The target was an archaeal orotate phosphoribosyltransferase.

Target sequence: MDKEFIHLLVKRGALKFGEFTLKSGRKSPYFISTGVIADGEGTYELAKAYAKVIKEKFPEFDSIYGPAYKGIPLAVSVSVALARALKLNKTWLFDRKQEKEYGDKGVFIGDGPRDGQRIVMVDDVFTTGGTKVESINKLRRTANVEVLGVVIAVDREEKGKERNAIEEFEEEFKMPVYSVAKITEIFDYLHNRKVDGKVYVDDRIYSAFLEYMKEYGARK

Starting minibinder sequence: GVYGQLERIAREDVRVFRDPGMSYERQVKLLWELAAILDVILAYFKQVLSDLENDKNATQEEIDATEEIIEAILGLQFYIYVFVSELMKRMQ

A model of the two together, with the target as the first chain:
């Protein structure tokens, strides 16, 4: 469990607590967006958390791929963290997201893609398996790459069609998805714990989380 | 309809890959062409989904059905690329 990452999320407001209405209509007791972490120090700390997972889970790879748009700064910053903090000088790439009316001209920026390139994909969250598959298909349309897996910030541990959405994806597509942290670990760690003098998850917030997970959480 | 044509195209390309006289290079080319056709069909259904999401009279059933079609197309493309990878290994 990466306690520094959890502290980063709450101190920078990337993880907030309250009552949030998601696009699906769900009323969530928390909201997560790592996009609010937009300074050099915070971006580097976030990237180091990803880099540690990548080094542990993917002993041999060539490049970090970040799908547009949220994955772009992440892919670049994670490659820097791998090189500077972990002595793994890897390359990065990303694709441009096209406007609906004009179509994509098929331009990637960075290293590749090329046949045989071993790619680790980074993204902020796992909201739907389809968006990850679409990103992978874009790479493979251009070159015969090897996509080794996906690393995200936080696993929400929510059900897909019948069970854990990430597990469904992994079984269907034979592609691992790793997270820096799981939402239950974060809530359990923060419950009645002071972080720089502040308790972010009190009994009321923790109870709301348990009720939310009873309804929307993945079964084990 | 478009759904019937998608299914027929996918089935016809699968039958081609059972032909023992077809080279791996030709099979790879046909797979790339099929994936490209699926990109066009995918764009159509993504537009349909967008229109449904902006239509106050659209039902959740219509939205869900369209999402299922999109997911099926994406999954089919994924496995096409897996098969391409397998064939390219055999060409080496």
């Amino acid at each position: 469990m990466d306690k520094e990452f959890i502290h980063l999320l709450v101190k920078r407001g990337a993880l907030k607590f309250g009552e949030f209405t998601l696009k699906s209509g769900r009323k969530s007791p928390y909201f997560i967006s790592t996009g609010v972490i937009a300074d050099g120090e915070g971006t580097y700390e976030l990237a180091k958390a990803y880099a540690k997972v990548i080094k542990e889970k993917f002993p041999e790879f060539d490049s970090i791929y970040g799908p547009a748009y949220k994955g772009i700064p992440l892919a670049v910053s994670v490659s820097v963290a791998l090189a500077r903090a972990l002595k793994l000088n890897k390359t990065w790439l990303f694709d441009r997201k096209q406007e609906k009316e004009y179509g994509d001209k098929g331009v990637f920026i960075g290293d590749g893609p090329r046949d045989g390139q071993r790619i680790v994909m980074v993204d902020d969250v796992f909201t739907t398996g389809g968006t990850k598959v679409e990103s992978i298909n874009k790479l493979r349309r251009t070159a015969n790459v090897e996509v080794l897996g996906v690393v995200i910030a936080v696993d929400r541990e929510e059900k897909g069609k019948e069970r854990n959405a990430i597990e469904e994806f992994e079984e269907e597509f034979k592609m691992p998805v790793y997270s820096v942290a799981k939402i239950t670990e974060i809530f359990d760690y923060l419950h009645n714990r002071k972080v720089d003098g502040k308790v972010y998850v009190d009994d009321r917030i923790y109870s709301a989380f348990l009720e939310y997970m009873k309804e929307y959480g993945a079964r084990k | 309809g478009v759904y019937g044509q998608l299914e027929r195209i996918a089935r016809e390309d699968v039958r081609v890959f059972r032909d023992p006289g077809m080279s791996y290079e030709r099979q790879v080319k046909l797979l790339w062409e099929l994936a490209a056709i699926l990109d066009v069909i995918l764009a159509y259904f993504k537009q349909v989904l967008s229109d449904l999401e902006n239509d106050k009279n659209a039902t959740q059933e219509e939205i869900d059905a369209t999402e299922e079609i999109i997911e099926a197309i994406l999954g089919l493309q994924f496995y096409i690329y897996v098969f391409v990878s397998e064939l390219m290994k055999r060409m080496q």

Every structure and outcome here reflects a computational prediction of the interface, and none was measured in a laboratory.

## Variant 1: Phe45→Trp

The Phe45→Trp variant's predicted binding paralleled that of the starting design. Position 45, on the binder's second helix, made no lasting contact with the target with either ring, which probably explains the tolerance. The starting design remained the template, the best design so far and the basis for the next swap.

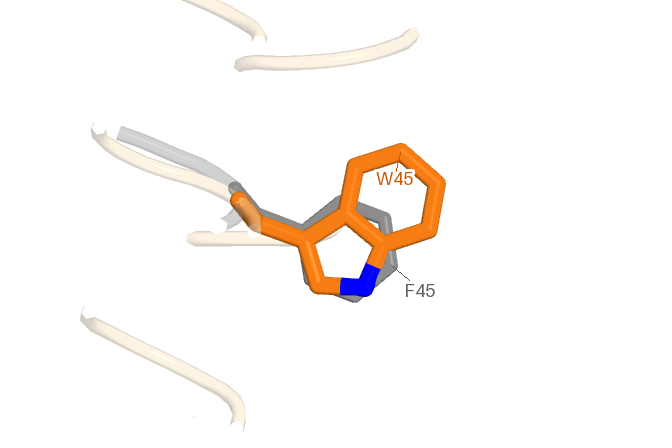
Phe45→Trp, with the old side chain gray and the new one orange; target residues, blue in close-ups, are too distant to appear here. Dashes in these pictures mark polar contacts in a single prediction; a bond that most other predictions lack is treated as absent in the text.

## Variant 2: Trp32→Arg

When introduced into the binder, Trp32→Arg improved predicted binding. On the second helix, tryptophan had rested against target Arg140 and Arg141, whereas arginine donated a hydrogen bond to the backbone of Arg140. A backbone carbonyl can accept such a bond even when its own residue is positively charged, which may be why arginine suited this basic patch. The swap entered the template.

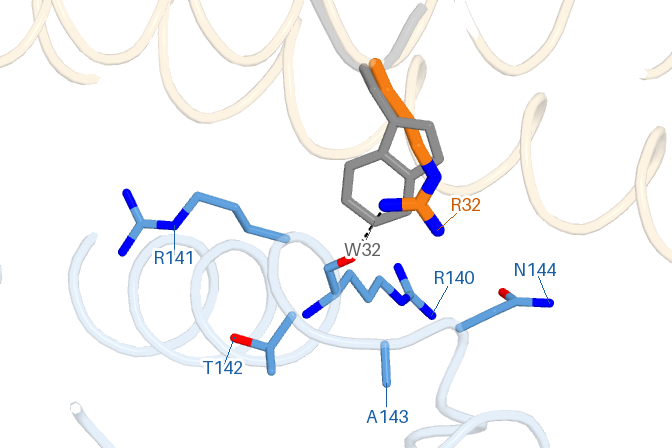
Trp32→Arg beside the target stretch from Arg140 to Asn144.

## Variant 3: Gln77→Glu

For Gln77→Glu, the computed verdict was neutral. Gln77, on the binder's third helix, had hydrogen-bonded to target Asn137, while glutamate only grazed Asn137 and Arg141. Either that bond contributed little, or attraction to the nearby arginine made up for its loss. The template kept glutamine.

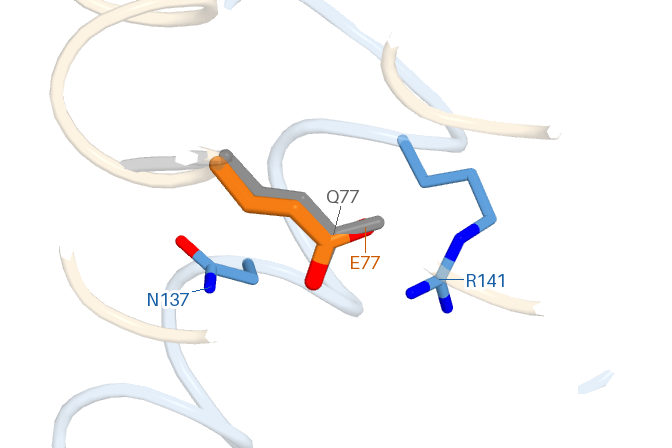
Gln77→Glu with target Asn137 and Arg141.

## Variant 4: Tyr81→Asp

The Tyr81→Asp variant was predicted to lose a great deal of affinity. Tyr81, on the binder's third helix, had lain across target Asn137, Arg140 and Arg141. The variant could not be placed reliably on the target, so its contacts were unknown. A short carboxylate presumably could not replace the broad surface of the ring, despite having a charge complementary to the arginines. Tyrosine stayed.

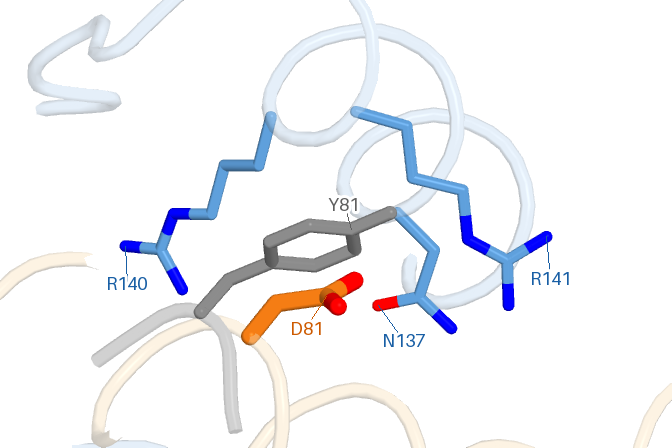
Tyr81→Asp with target Asn137, Arg140 and Arg141.

## Variant 5: Gly75→Arg

Gly75→Arg left the design a stronger predicted binder. Glycine, on the third helix, had only brushed target Val133. Arginine formed a salt bridge with target Glu172 and leaned against Phe173, and binder Tyr79 gained a hydrogen bond to Glu172. A long aliphatic stem with a charged tip seemed well matched to these adjacent aromatic and acidic residues. Arg75 joined Arg32 in the template.

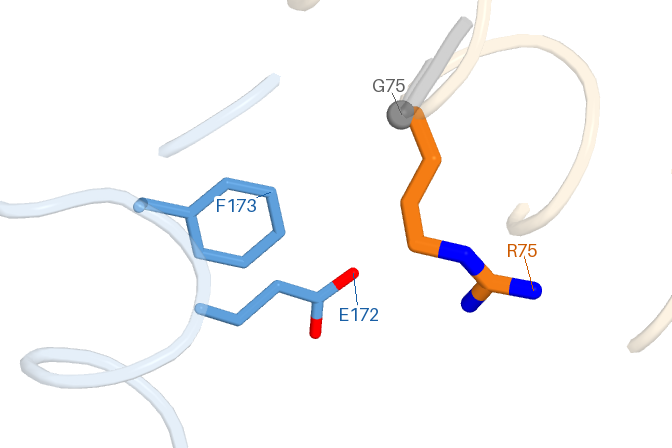
Gly75→Arg with target Glu172 and Phe173.

## Variant 6: Arg75→Ala and Tyr81→Lys

The variant carrying Arg75→Ala and Tyr81→Lys fell far short of the template in predicted binding. No trustworthy bound arrangement emerged. Alanine could not supply the salt bridge to target Glu172, and lysine replaced a ring with a positive charge where the template faced target Arg140 and Arg141. Both swaps plausibly hurt, but their shares could not be separated, and neither was kept.

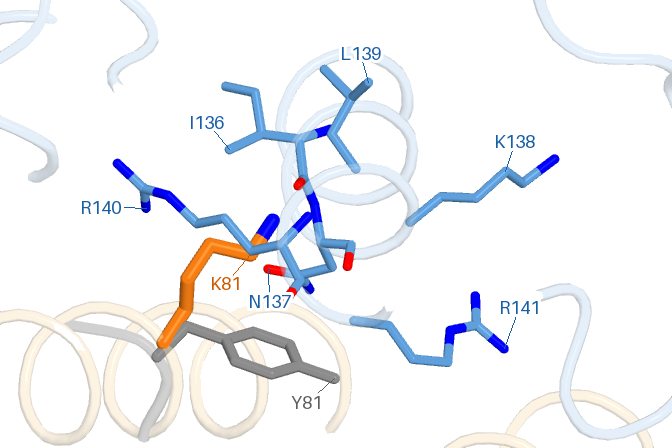
Tyr81→Lys, with the variant laid onto the template's pose, beside target residues Ile136 to Arg141.

## Variant 7: Phe45→Trp

Introduced into the template that now held Arg32 and Arg75, Phe45→Trp had no appreciable effect on predicted binding. As before, neither side chain engaged the target consistently, so the position appeared to lie outside the interface. Phenylalanine was retained.

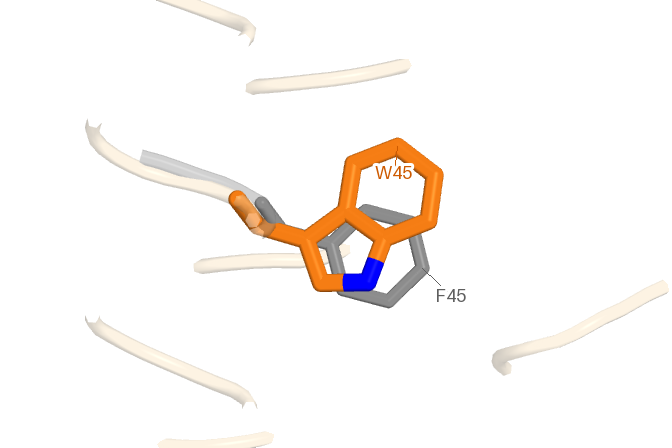
Phe45→Trp, with no target residue near enough to be drawn.

## Variant 8: Arg75→Phe and Phe78→Leu

For Arg75→Phe with Phe78→Leu, both on the third helix, the computed verdict was a large loss. Phe75 met target Val133 and Phe173 but gave up the salt bridge to Glu172. Leu78 still touched target Val133 and Phe173, yet no longer reached Ile136. Binder Arg32 and Tyr79 also lost their hydrogen bonds to the target. The new ring evidently did not offset these losses, and the template was unchanged.

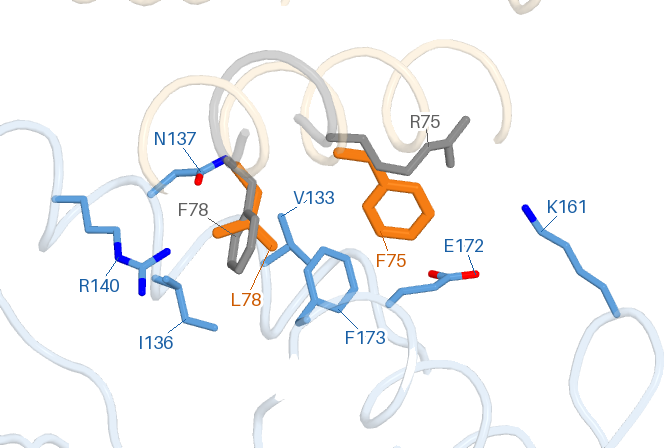
Arg75→Phe and Phe78→Leu among target residues including Val133, Ile136, Glu172 and Phe173.

## Variant 9: Tyr81→Ser

The Tyr81→Ser variant was expected to lose much of its affinity. Serine touched and hydrogen-bonded to target Arg140, but lacked the ring's packing against Asn137 and Arg141. Hydrogen bonds from binder Arg32 to the target backbone and from binder Gln77 to target Asn137 disappeared too. A hydroxyl alone therefore seemed insufficient, and the ring may also have steadied neighboring contacts. The swap was dropped.

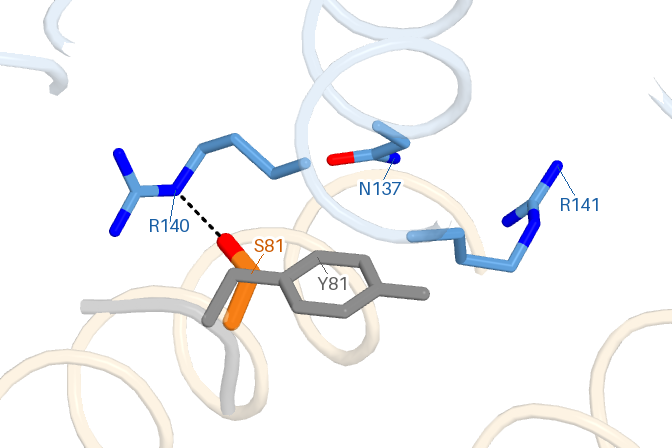
Tyr81→Ser with target Asn137, Arg140 and Arg141.

## Variant 10: Phe78→Leu

Phe78→Leu alone left the design a far weaker predicted binder. Leucine preserved the contacts with target Val133 and Phe173 and the backbone hydrogen bond to Asn137. It added contact with target Arg140 but lost Ile136. Hydrophobicity was apparently not enough without the reach and flat shape of the ring. This swap could by itself have accounted for much of the loss in variant 8, and Phe78 stayed.

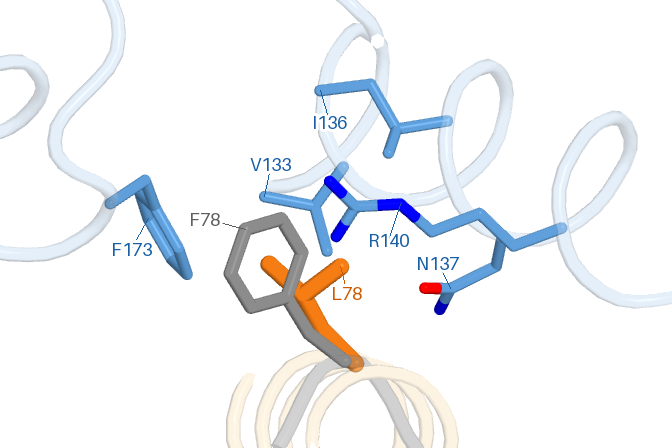
Phe78→Leu with target Val133, Ile136, Asn137, Arg140 and Phe173.

## Variant 11: Lys46→Arg and Tyr79→Val

The variant with Lys46→Arg and Tyr79→Val underperformed the template in modelled binding. On the second helix, Arg46 maintained lysine's salt bridge to target Glu134. On the third, Val79 lost tyrosine's hydrogen bond to target Glu172 and found no regular partner. Valine's poor fit to helices may have contributed, as may arginine's different geometry, but neither swap was tested alone. Both were set aside.

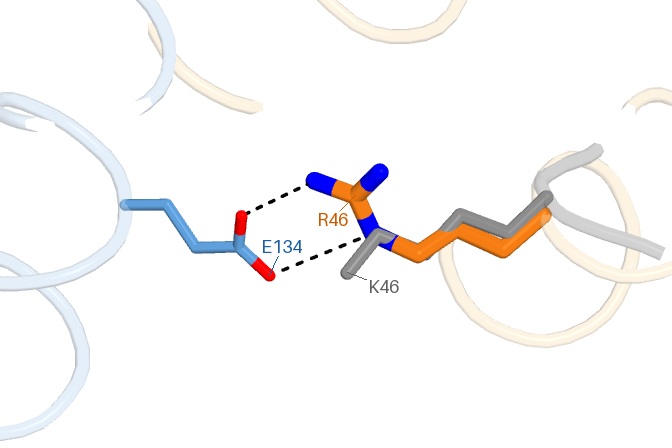
Lys46→Arg with target Glu134.

## Variant 12: Asp39→Gln and Val82→Asn

When introduced together, Asp39→Gln and Val82→Asn improved predicted binding. On the second helix, Gln39 stayed against target Arg141, exchanging aspartate's salt bridge for a hydrogen bond. On the third, Asn82 hydrogen-bonded to target Arg140, which valine had scarcely reached. Binder Tyr81 also gained a backbone hydrogen bond to that arginine. Neutral amides thus appeared to suit the arginine pair, although neither swap could be credited individually. Both entered the template.

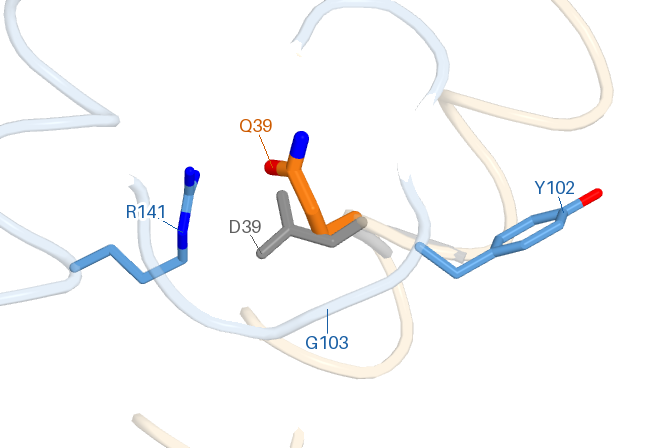
Asp39→Gln with target Tyr102, Gly103 and Arg141.

## Variant 13: Tyr79→Lys

For Tyr79→Lys, the computed verdict was neutral. Lysine lost the hydrogen bond to target Glu172 and made no persistent contact. Binder Phe78 lost its backbone hydrogen bond to target Asn137, while binder Arg75 no longer sat near the like charge of target Lys161. These changes may have cancelled, or the tyrosine's bond may have mattered little. The template kept Tyr79.

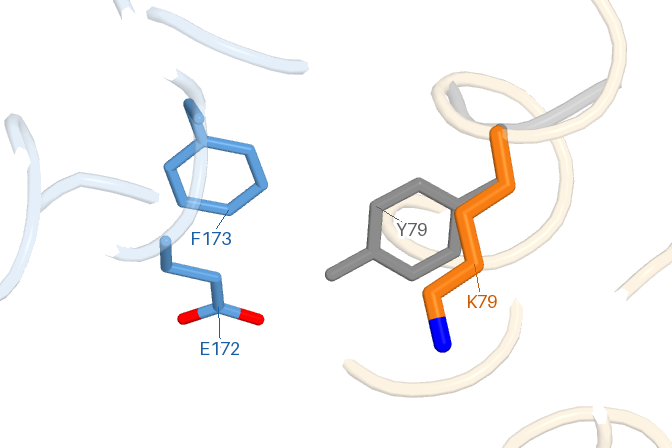
Tyr79→Lys with target Glu172 and Phe173.

## Variant 14: Lys46→Arg and Gln77→Lys

The variant combining Lys46→Arg and Gln77→Lys was predicted to lose affinity heavily. In the template, Lys46 had paired with target Glu134 and Gln77 with target Asn137, but the variant's placement was too uncertain for contacts to explain the result. Since glutamate had been tolerated at position 77, one possibility was repulsion between Lys77 and target Arg141. A cost from Arg46 could not be excluded, and neither swap was kept.

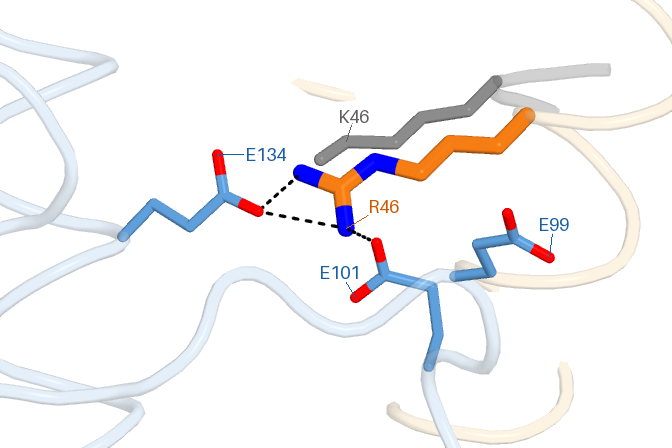
Lys46→Arg with target Glu99, Glu101 and Glu134.

## Variant 15: Phe78→Gly

Phe78→Gly left the design a much weaker binder in the prediction. The ring had nestled among target Val133, Ile136, Phe173 and Met175, whereas glycine merely skimmed Asn137, Arg140 and Phe173. Binder Leu74 also lost contact with target Gly130. New contacts from binder Arg32 to target Asn144 and binder Tyr79 to target Glu172 did not compensate. Glycine probably left the hydrophobic patch unfilled and may have loosened the helix, so Phe78 remained.

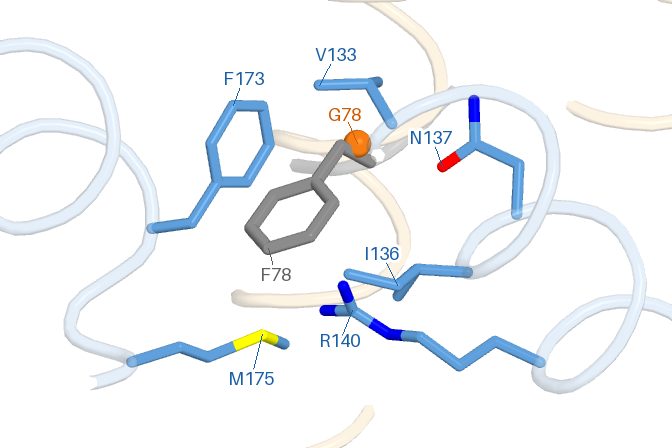
Phe78→Gly with target residues including Val133, Ile136, Phe173 and Met175.

## Variant 16: Tyr79→Arg and Tyr81→Asp

The variant with Tyr79→Arg and Tyr81→Asp underperformed the template by a wide margin in predicted binding. Arg79 formed a salt bridge with target Glu172, and binder Arg75 gained a hydrogen bond to the backbone of target Thr128. However, Asp81 hardly reached target Asn137 and Arg140, binder Arg32 lost its bonds to the target backbone, and binder Gln39 no longer lay against target Arg141. Given variant 4, removal of the ring at position 81 was the likelier cause. Neither swap was adopted.

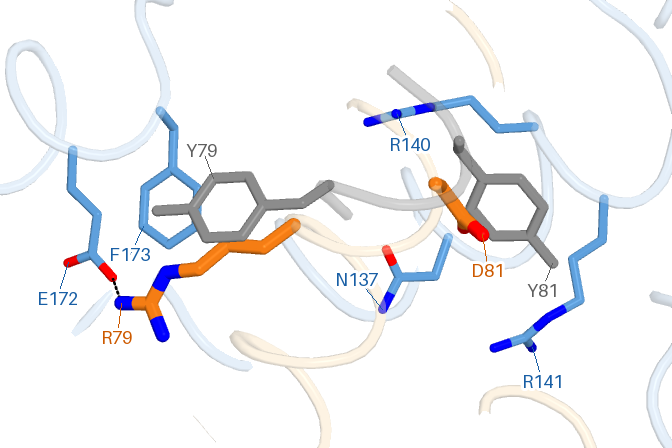
Tyr79→Arg and Tyr81→Asp with target Asn137, Arg140, Arg141, Glu172 and Phe173.

## Variant 17: Asp13→Ala and Glu71→Met

When introduced into the template, Asp13→Ala and Glu71→Met improved predicted binding. Position 13, on the first helix, had no stable target contact before or after. On the third helix, Glu71 had only glanced off target Lys161, while methionine settled against Gly130 and Phe173. Wider hydrophobic coverage offered a plausible explanation, though alanine might also have helped by stabilizing its helix. Both swaps were kept.

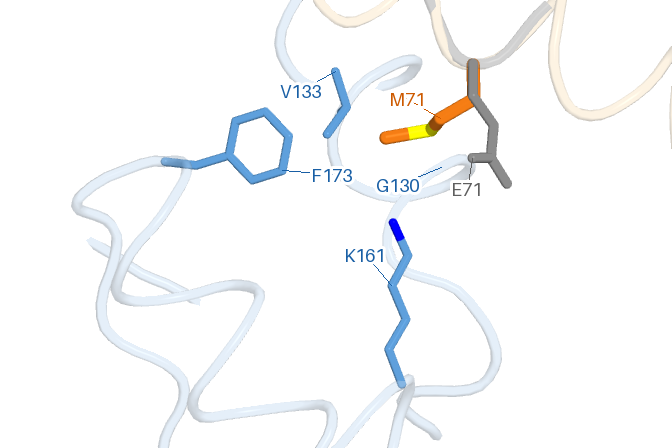
Glu71→Met with target Gly130, Val133, Lys161 and Phe173.

## What the target asked of a binder

Variant 17 was the best design overall, with a confidently modelled interface and far better predicted binding than the start. It carried Asp13→Ala, Trp32→Arg, Asp39→Gln, Glu71→Met, Gly75→Arg and Val82→Asn.

Final sequence: GVYGQLERIAREAVRVFRDPGMSYERQVKLLRELAAILQVILAYFKQVLSDLENDKNATQEEIDATEEIIMAILRLQFYIYNFVSELMKRMQ

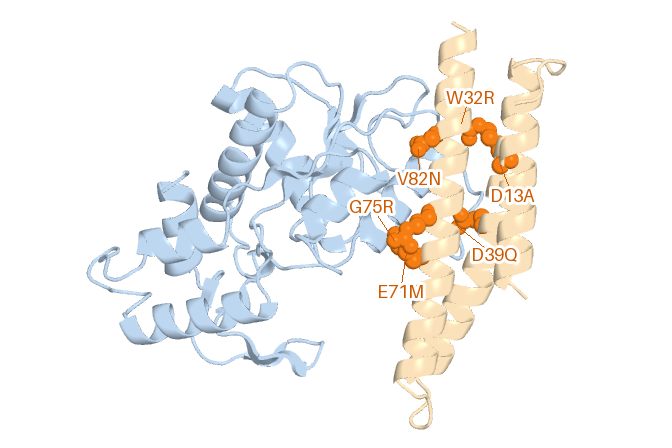
The whole final complex, with the target pale blue, the binder pale orange and the side chains that differ from the start shown as orange spheres.

Above all, the predictions favored two aromatic residues on the binder's third helix. Phe78 covered the target's hydrophobic patch of Val133, Ile136, Phe173 and Met175, and Tyr81 spanned target Asn137, Arg140 and Arg141. Every variant that replaced either ring fared far worse, even with leucine at position 78.

Around these anchors, the predictions favored arginine at binder position 32 to reach the target backbone, and at 75 to engage target Glu172 and Phe173. Amides at binder positions 39 and 82, facing the target's arginines, and methionine at 71, beside the hydrophobic patch, were supported only by paired swaps. Binder Leu74 and Met88 added packing but were never varied.

Binder position 45 tolerated tryptophan, 77 glutamate and 79 lysine, all without predicted gain. Lysine remained the safer partner for target Glu134, since Lys46→Arg fared worse alongside either Tyr79→Val or Gln77→Lys. The predictions argued for avoiding those combinations and for never trading the ring at 78 or 81 for a smaller or charged side chain.